The starting design was a nanobody (VHH) of 116 residues, set against a mostly helical patch of the protein phosphatase 2A regulatory B subunit from Trichophyton. All structures and binding outcomes here were computed, not measured.

Target sequence, possibly a single domain: MHKVKSLSMYHPQLAYCIVQFLEKDAALTEEVVLGLLRYWPKVNSTKEVMYLNEVEDIFEVMEPAEFVKVQEPLFHQLAKSVASPHFQVAERALYFWNNEYFCNLVGDNVEVILPIMFAPLYENSQGHWNRYVGCDTILI

Starting nanobody: EVQLVESGGGLVQAGGSLRLFCAASGFTISNAVMAWLRQAPGKRREWVALITSLGYISYADSVKDRFTISRDNAKNTVSLQMNSLKPEDTAIYFCARILSIRRFLWGQGTQVTVSS

Computed backbone of the complex, before any changes:
């Protein structure tokens, strides 16, 4: 379902259905996330933005225990999206830091996530860091 | 009061090795995220390696498998072992404490020059 290749006009409806299923059965979270990562768009920036939209919607309902299971592969992909040469992709990925629940999940797992995310976040903070409102402090 | 002082830089031939040291004062590195960054002439300062308070380590792709970050909590120092050095590794190397993505405590830097 989340693997529909060219249906950008259908993405909001698919994202809604996926979120509803995950709210009812959190045990499906790992399978859904790994499926998105397996079929992640390699060259189509418009489709990659749609995948990022779907990932944020999934984060909104993701239980912390499920987050821990998928955080490494998920954040390796998010790091690639932040480093994307396509500005629309990089900007959408950076916008996750305006999501309070996302920032809380990251903060609770900073020792695992920071080594993965530091390089692209640092590079963007030097050149393309726009007005992203959200958590800036992920360390103590 | 809070300082980072780098040492160990110098001139080395390609293929050689150097070990950089960073002495921290005013805070305990075992509770900090420490990093090495470098700045080549005419370029922006780029990240090289980091080590978290729990010992998780990450490297830039350009130095992976050649450089090793480590720390000595007893001496309150961080080091960077640099092997198989290339001319493109020529830069001023900075030790840093990462406070956030945008906030760093910097050392003064140490020059590393790799001749061909």

Residues were numbered sequentially along each chain, not by an antibody scheme. Target Phe118 lay at the center of the site, touched by binder Trp47, Leu50, Ile98, Ile101 and Phe104. On one side, the binder's CDR2 loop covered target Pro115 and hydrogen-bonded to target Glu111. Elsewhere, framework residues Leu37 and Arg45 met target Tyr122, and Arg102 in CDR3 formed a salt bridge with target Asp136.

## Candidate 1: position 50

Leucine 50 to isoleucine, in CDR2, was evaluated for its effect on binding, and the prediction was unfavorable. Leu50 had rested against target Pro115 and Phe118. Isoleucine branches closer to the backbone and may have fitted less well, but the variant could not be placed reliably, so its contacts offered no explanation.

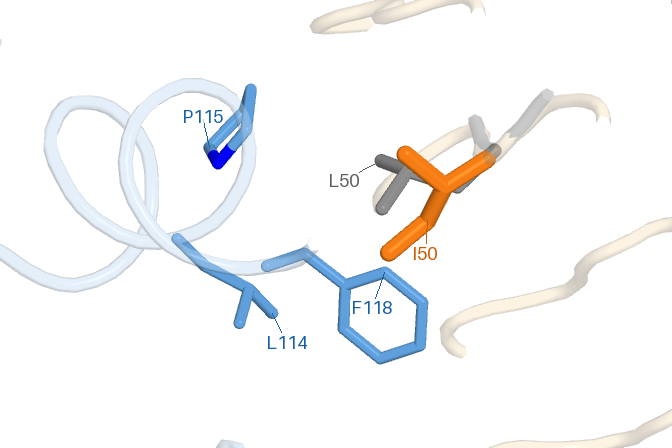
Leucine 50 (gray) to isoleucine (orange), with target Leu114, Pro115 and Phe118 in blue. Here and below, any dashes link polar atoms that lie close in one sampled model; the description keeps to bonds found in a majority of the models.

## Candidate 2: position 58

Changing serine 58 to isoleucine was predicted to improve binding over the starting design. The CDR2 serine had touched target Pro115 and hydrogen-bonded to its backbone. Isoleucine gave up that bond but kept the contact and reached target Phe118, while binder Leu50 left Pro115. Covering these nonpolar rings was probably worth more than the hydrogen bond. This candidate became the current lead.

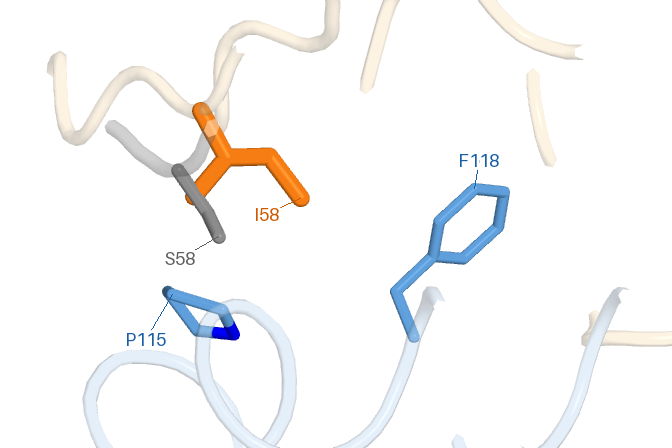
Serine 58 to isoleucine, with target Pro115 and Phe118.

## Candidate 3: position 52

As a variant of the current lead, threonine 52 to histidine was a stronger predicted binder. Thr52 had hydrogen-bonded to target Glu111, whereas histidine lay against target Val110 and Leu114. Binder Tyr56 also gained Val110, while binder Ser53 and Leu54 lost contacts with Glu111 and binder Val33 left Leu114. The benefit may have come from CDR2 as a whole settling toward nonpolar Val110. His52 was carried forward.

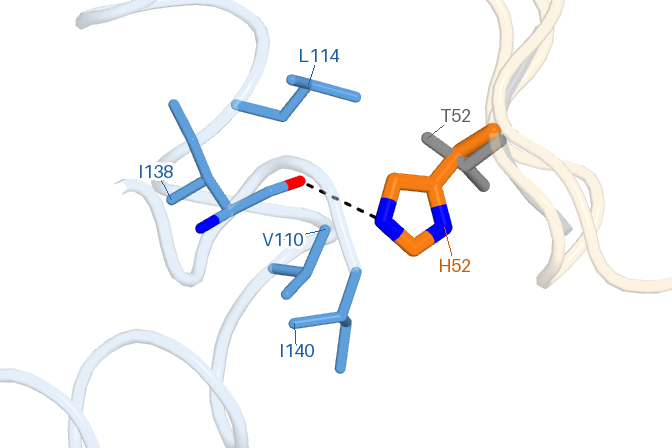
Threonine 52 to histidine, with the old binder overlaid on the new pose, near target Val110 and Leu114.

## Candidate 4: position 56

The tyrosine 56 to lysine variant was set against the current lead, and its computed binding was inferior. The CDR2 tyrosine had covered target Val110 and Glu111; lysine lay along target Leu114 and Pro115 instead, forming no salt bridge with the glutamate. A flexible, charged chain seemed a poor substitute for a broad ring on this largely nonpolar surface.

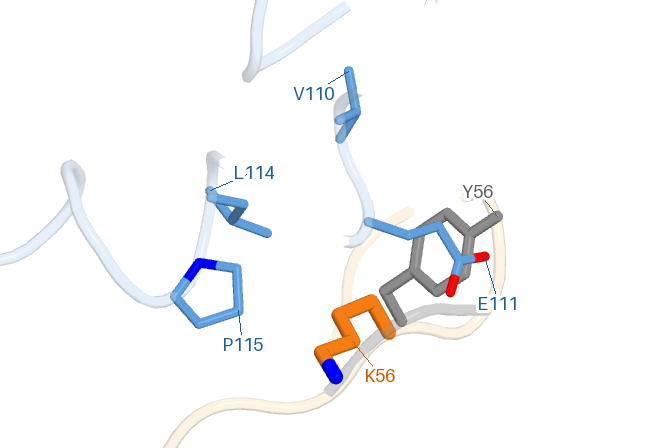
Tyrosine 56 to lysine, with target Val110, Glu111, Leu114 and Pro115.

## Candidate 5: positions 56 and 99

Tyrosine 56 to phenylalanine and leucine 99 to phenylalanine were evaluated together, and the prediction was favorable. Lacking tyrosine's hydroxyl, Phe56 kept target Val110 and Glu111 and added Leu114 and Pro115. Meanwhile, binder His52 drew back from Val110 and Leu114, and binder Ile58 left target Phe118. Residue 99, in CDR3, only grazed target Leu139 before and after. This comparison could not divide the credit, and both mutations entered the current lead.

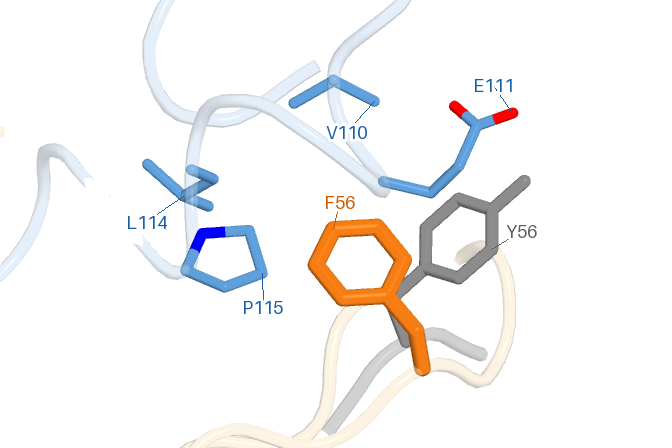
Tyrosine 56 to phenylalanine, with target Val110, Glu111, Leu114 and Pro115.

## Candidate 6: positions 50 and 54

Combining leucine 50 to isoleucine with leucine 54 to lysine left predicted binding about the same. Ile50 touched target Phe118 as leucine had, and Lys54 leaned on target Val110, which Leu54 had only brushed. The fuller contact brought no evident gain for the pair, and neither mutation was kept.

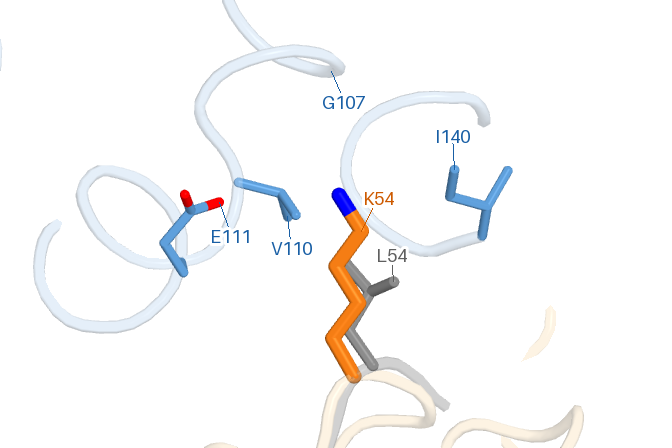
Leucine 54 to lysine, with target Gly107, Val110, Glu111 and Ile140.

## Candidate 7: position 50

With leucine 50 to isoleucine alone, the current lead was modeled as an equally effective binder. Either side chain supplied a nonpolar contact with target Phe118, and Leu50 stayed. The same mutation had been unfavorable in the starting design, so its effect apparently depended on the surrounding residues.

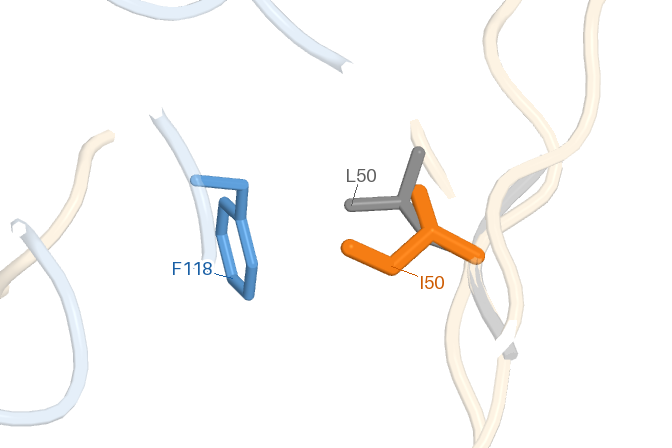
Leucine 50 to isoleucine, beside target Phe118.

## Candidate 8: position 98

When isoleucine 98 to tryptophan was compared with the current lead, its predicted binding was inferior. Ile98, in CDR3, had sat against target Phe118 and Leu139. Tryptophan retained both and added target Leu114, so the contacts alone did not explain the loss. Its bulky double ring may have crowded the center of the interface.

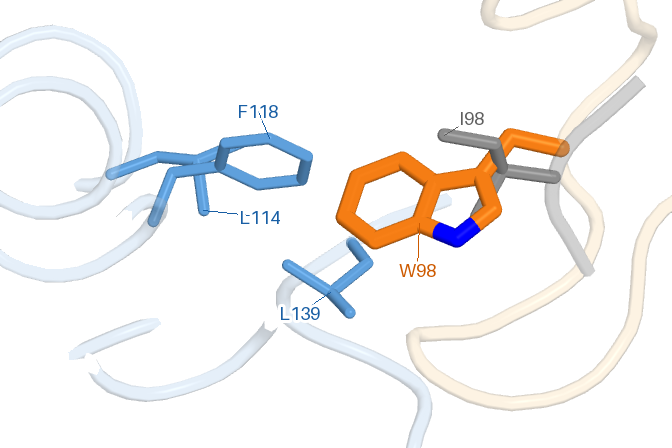
Isoleucine 98 to tryptophan, with target Leu114, Phe118 and Leu139.

## Candidate 9: position 102

Arginine 102 to aspartate was assessed, and the predicted effect on binding was neutral. In the current lead, Arg102 no longer had its original salt bridge and merely skimmed target Ser125, Arg131 and Val133. Aspartate made no lasting contact. Tolerance of a charge reversal suggested that this position contributed little, and arginine was retained.

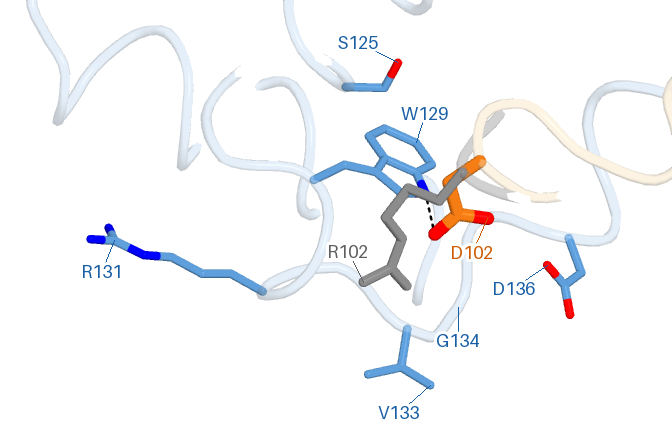
Arginine 102 to aspartate, near target Ser125, Arg131, Val133 and Asp136.

## Candidate 10: positions 52 and 102

Taking on histidine 52 to methionine and arginine 102 to serine brought a large predicted loss of binding. His52 had only lightly touched target Val110, Leu114 and Ile140, whereas methionine pressed against target Glu111, Leu114 and Pro115. Ser102 gained a hydrogen bond to target Asp136.

Binder Val33, Ser53 and Leu54 recovered their early contacts, but binder Phe56 lost target Val110 and Leu114, and binder Ile58 also lost Leu114. Methionine may have displaced more useful neighbors, although neither mutation was tested alone.

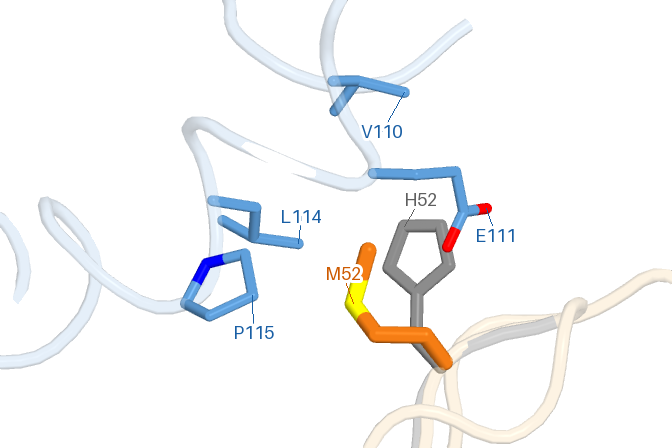
Histidine 52 to methionine, with the old binder overlaid on the new pose, near target Val110, Glu111, Leu114 and Pro115.

## Candidate 11: positions 56 and 102

The variant carrying phenylalanine 56 to leucine and arginine 102 to alanine was a weaker predicted binder than the current lead. Leu56 kept target Glu111, Leu114 and Pro115 but missed Val110, and Ala102 had no stable partner. Binder His52 regained Val110 and Leu114, while binder Ile58 traded Leu114 for target Phe118. Since position 102 had tolerated aspartate, losing the ring at 56 was the likelier cause, though it was not isolated.

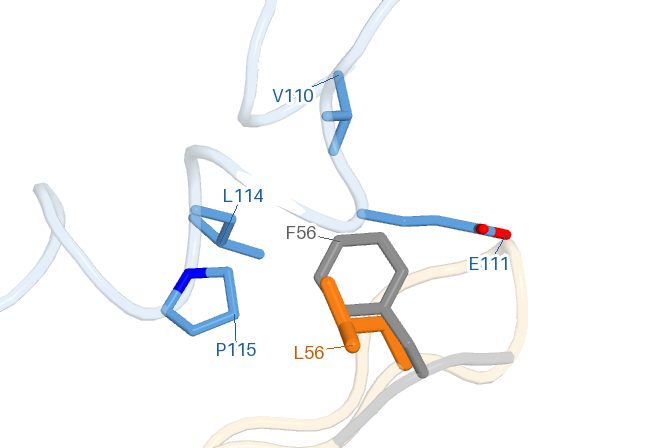
Phenylalanine 56 to leucine, with target Val110, Glu111, Leu114 and Pro115.

## Candidate 12: position 101

Isoleucine 101 to phenylalanine was set against the current lead, and its computed binding was essentially indistinguishable. Ile101 had contacted target Phe118, Leu121, Tyr122 and Ser125. Phenylalanine kept the nonpolar partners, made a backbone hydrogen bond with Ser125 and extended to target Asp136 and Ile140. Isoleucine apparently covered the useful surface already, and it stayed.

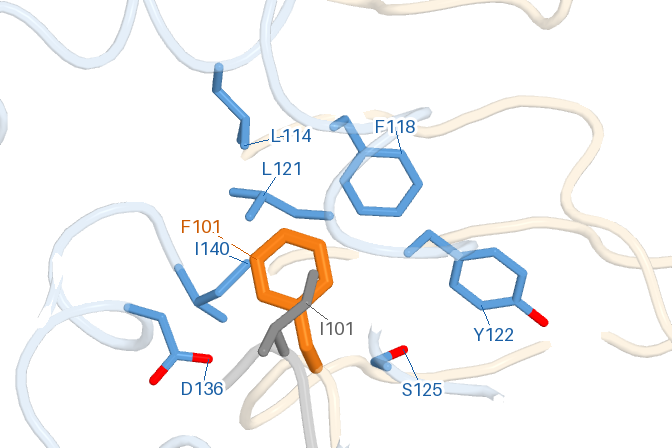
Isoleucine 101 to phenylalanine, near target Phe118, Leu121, Tyr122, Ser125, Asp136 and Ile140.

## Candidate 13: position 98

Isoleucine 98 to phenylalanine was evaluated, and the prediction was neutral. The ring kept target Phe118 and exchanged Leu139 for Tyr122 and Ile140, while binder Leu37 and Phe104 both lost Tyr122. It seemed to take over its neighbors' surface for no net benefit, and it was not adopted.

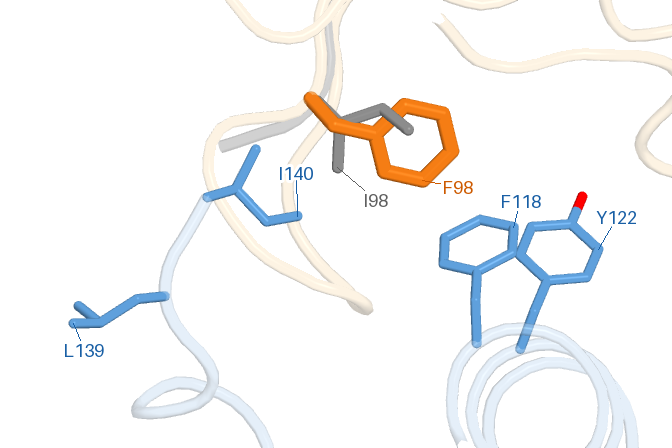
Isoleucine 98 to phenylalanine, with target Phe118, Tyr122, Leu139 and Ile140.

## Candidate 14: position 56

Returning phenylalanine 56 to tyrosine produced no appreciable change in predicted binding. Tyrosine held target Val110 and Glu111 but released Leu114 and Pro115. Perhaps in compensation, binder His52 regained Val110 and Leu114, and binder Ile58 regained target Phe118. Removing the hydroxyl therefore seemed insufficient to explain candidate 5; Phe99 may have contributed, though its contacts did not show how. Phe56 remained.

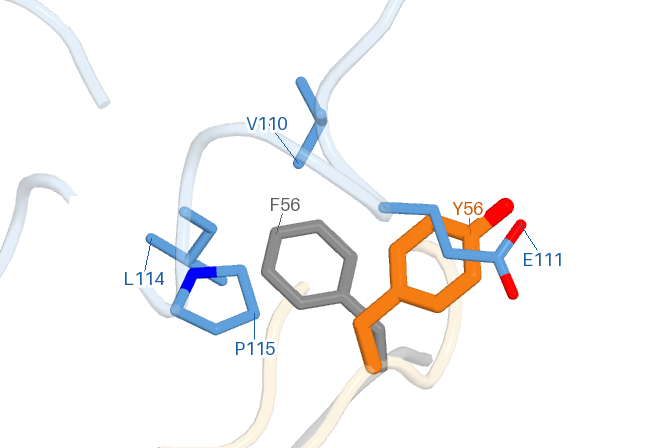
Phenylalanine 56 to tyrosine, with target Val110, Glu111, Leu114 and Pro115.

## Candidate 15: position 50

As a variant of the current lead, leucine 50 to phenylalanine was expected to bind more weakly. It preserved leucine's contact with target Phe118 and added target Leu114. As with tryptophan at 98, the extra contact did not account for the result, and the space beside Phe118 may have been too tight.

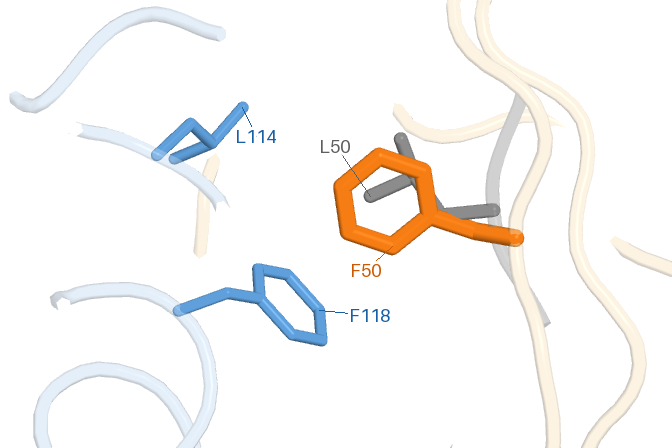
Leucine 50 to phenylalanine, with target Leu114 and Phe118.

## Candidate 16: positions 50 and 52

Leucine 50 to glycine with histidine 52 to threonine was compared with the current lead, and predicted binding was far inferior. No reliable pose emerged, leaving the new contacts unknown. Glycine removed the side chain that had met target Phe118, and threonine undid an earlier favorable mutation. Either or both could have been responsible.

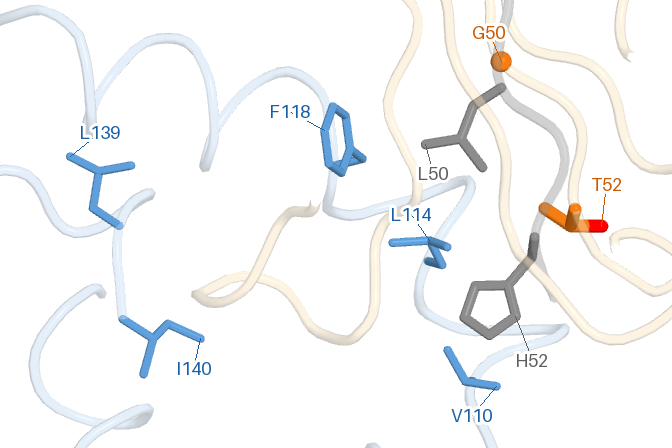
Leucine 50 to glycine and histidine 52 to threonine, near target Val110, Leu114 and Phe118.

## Candidate 17: position 58

Isoleucine 58 to asparagine was evaluated for its effect on binding, and the prediction was strongly unfavorable. Isoleucine had spanned target Leu114 and Pro115, but asparagine kept only Pro115. In the framework, Arg45 lost its backbone hydrogen bond to target Tyr122, and Trp47 also left that residue. Asparagine is near isoleucine in size but polar, so this result, like the comparison with serine, pointed to a preference for a nonpolar side chain.

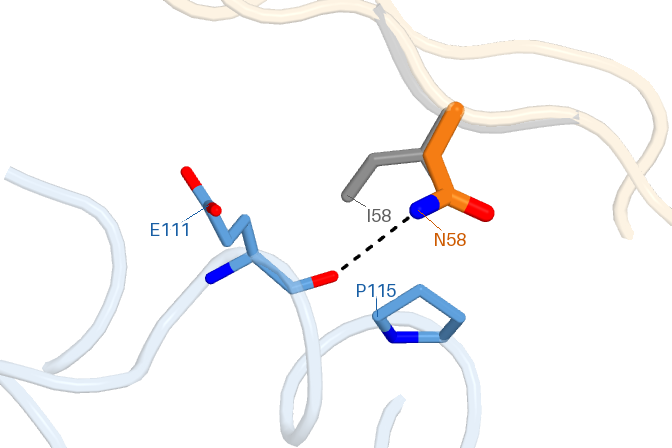
Isoleucine 58 to asparagine, with the old binder overlaid on the new pose, near target Glu111 and Pro115.

## What the predictions favored

The best design overall was candidate 5, carrying His52, Phe56, Ile58 and Phe99. Its interface was modeled with confidence, and its predicted binding was far better than that of the start.

Final nanobody: EVQLVESGGGLVQAGGSLRLFCAASGFTISNAVMAWLRQAPGKRREWVALIHSLGFIIYADSVKDRFTISRDNAKNTVSLQMNSLKPEDTAIYFCARIFSIRRFLWGQGTQVTVSS

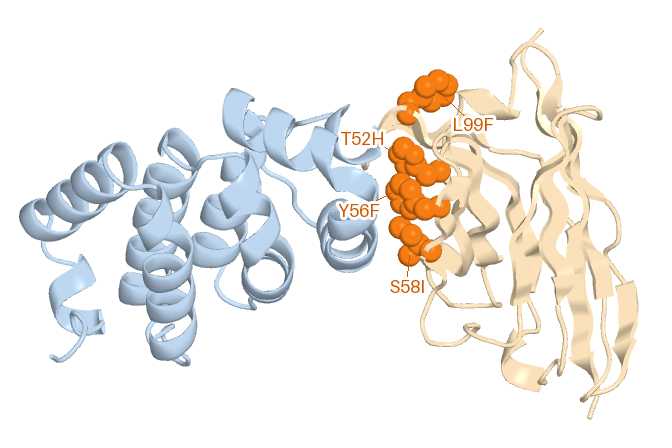
The whole final complex, with the target pale blue, the binder pale orange and side chains that differ from the start as orange spheres.

The predictions favored nonpolar coverage of the helical surface formed by target Val110, Leu114, Pro115, Phe118 and Tyr122. In the binder's CDR2, that meant isoleucine at 58, an aromatic ring at 56 and a medium aliphatic side chain at 50. Histidine was preferred at 52 despite its light final contacts, perhaps for how it positioned the loop.

In CDR3, isoleucine sufficed at 98 and 101 around target Phe118, and phenylalanine did no better. Binder Leu37, Arg45, Trp47 and Phe104 held target Tyr122, binder Arg44 met target Gln126, and binder Ser100 met target Asp136, though none of these was varied. Position 102 did not appear to need its positive charge.

The predictions argued against polar residues at binder position 58, lysine at 56, phenylalanine at 50 and tryptophan at 98. They favored nonpolar side chains sized to fit alongside their neighbors, since added bulk and added contacts alone did not secure better predicted binding.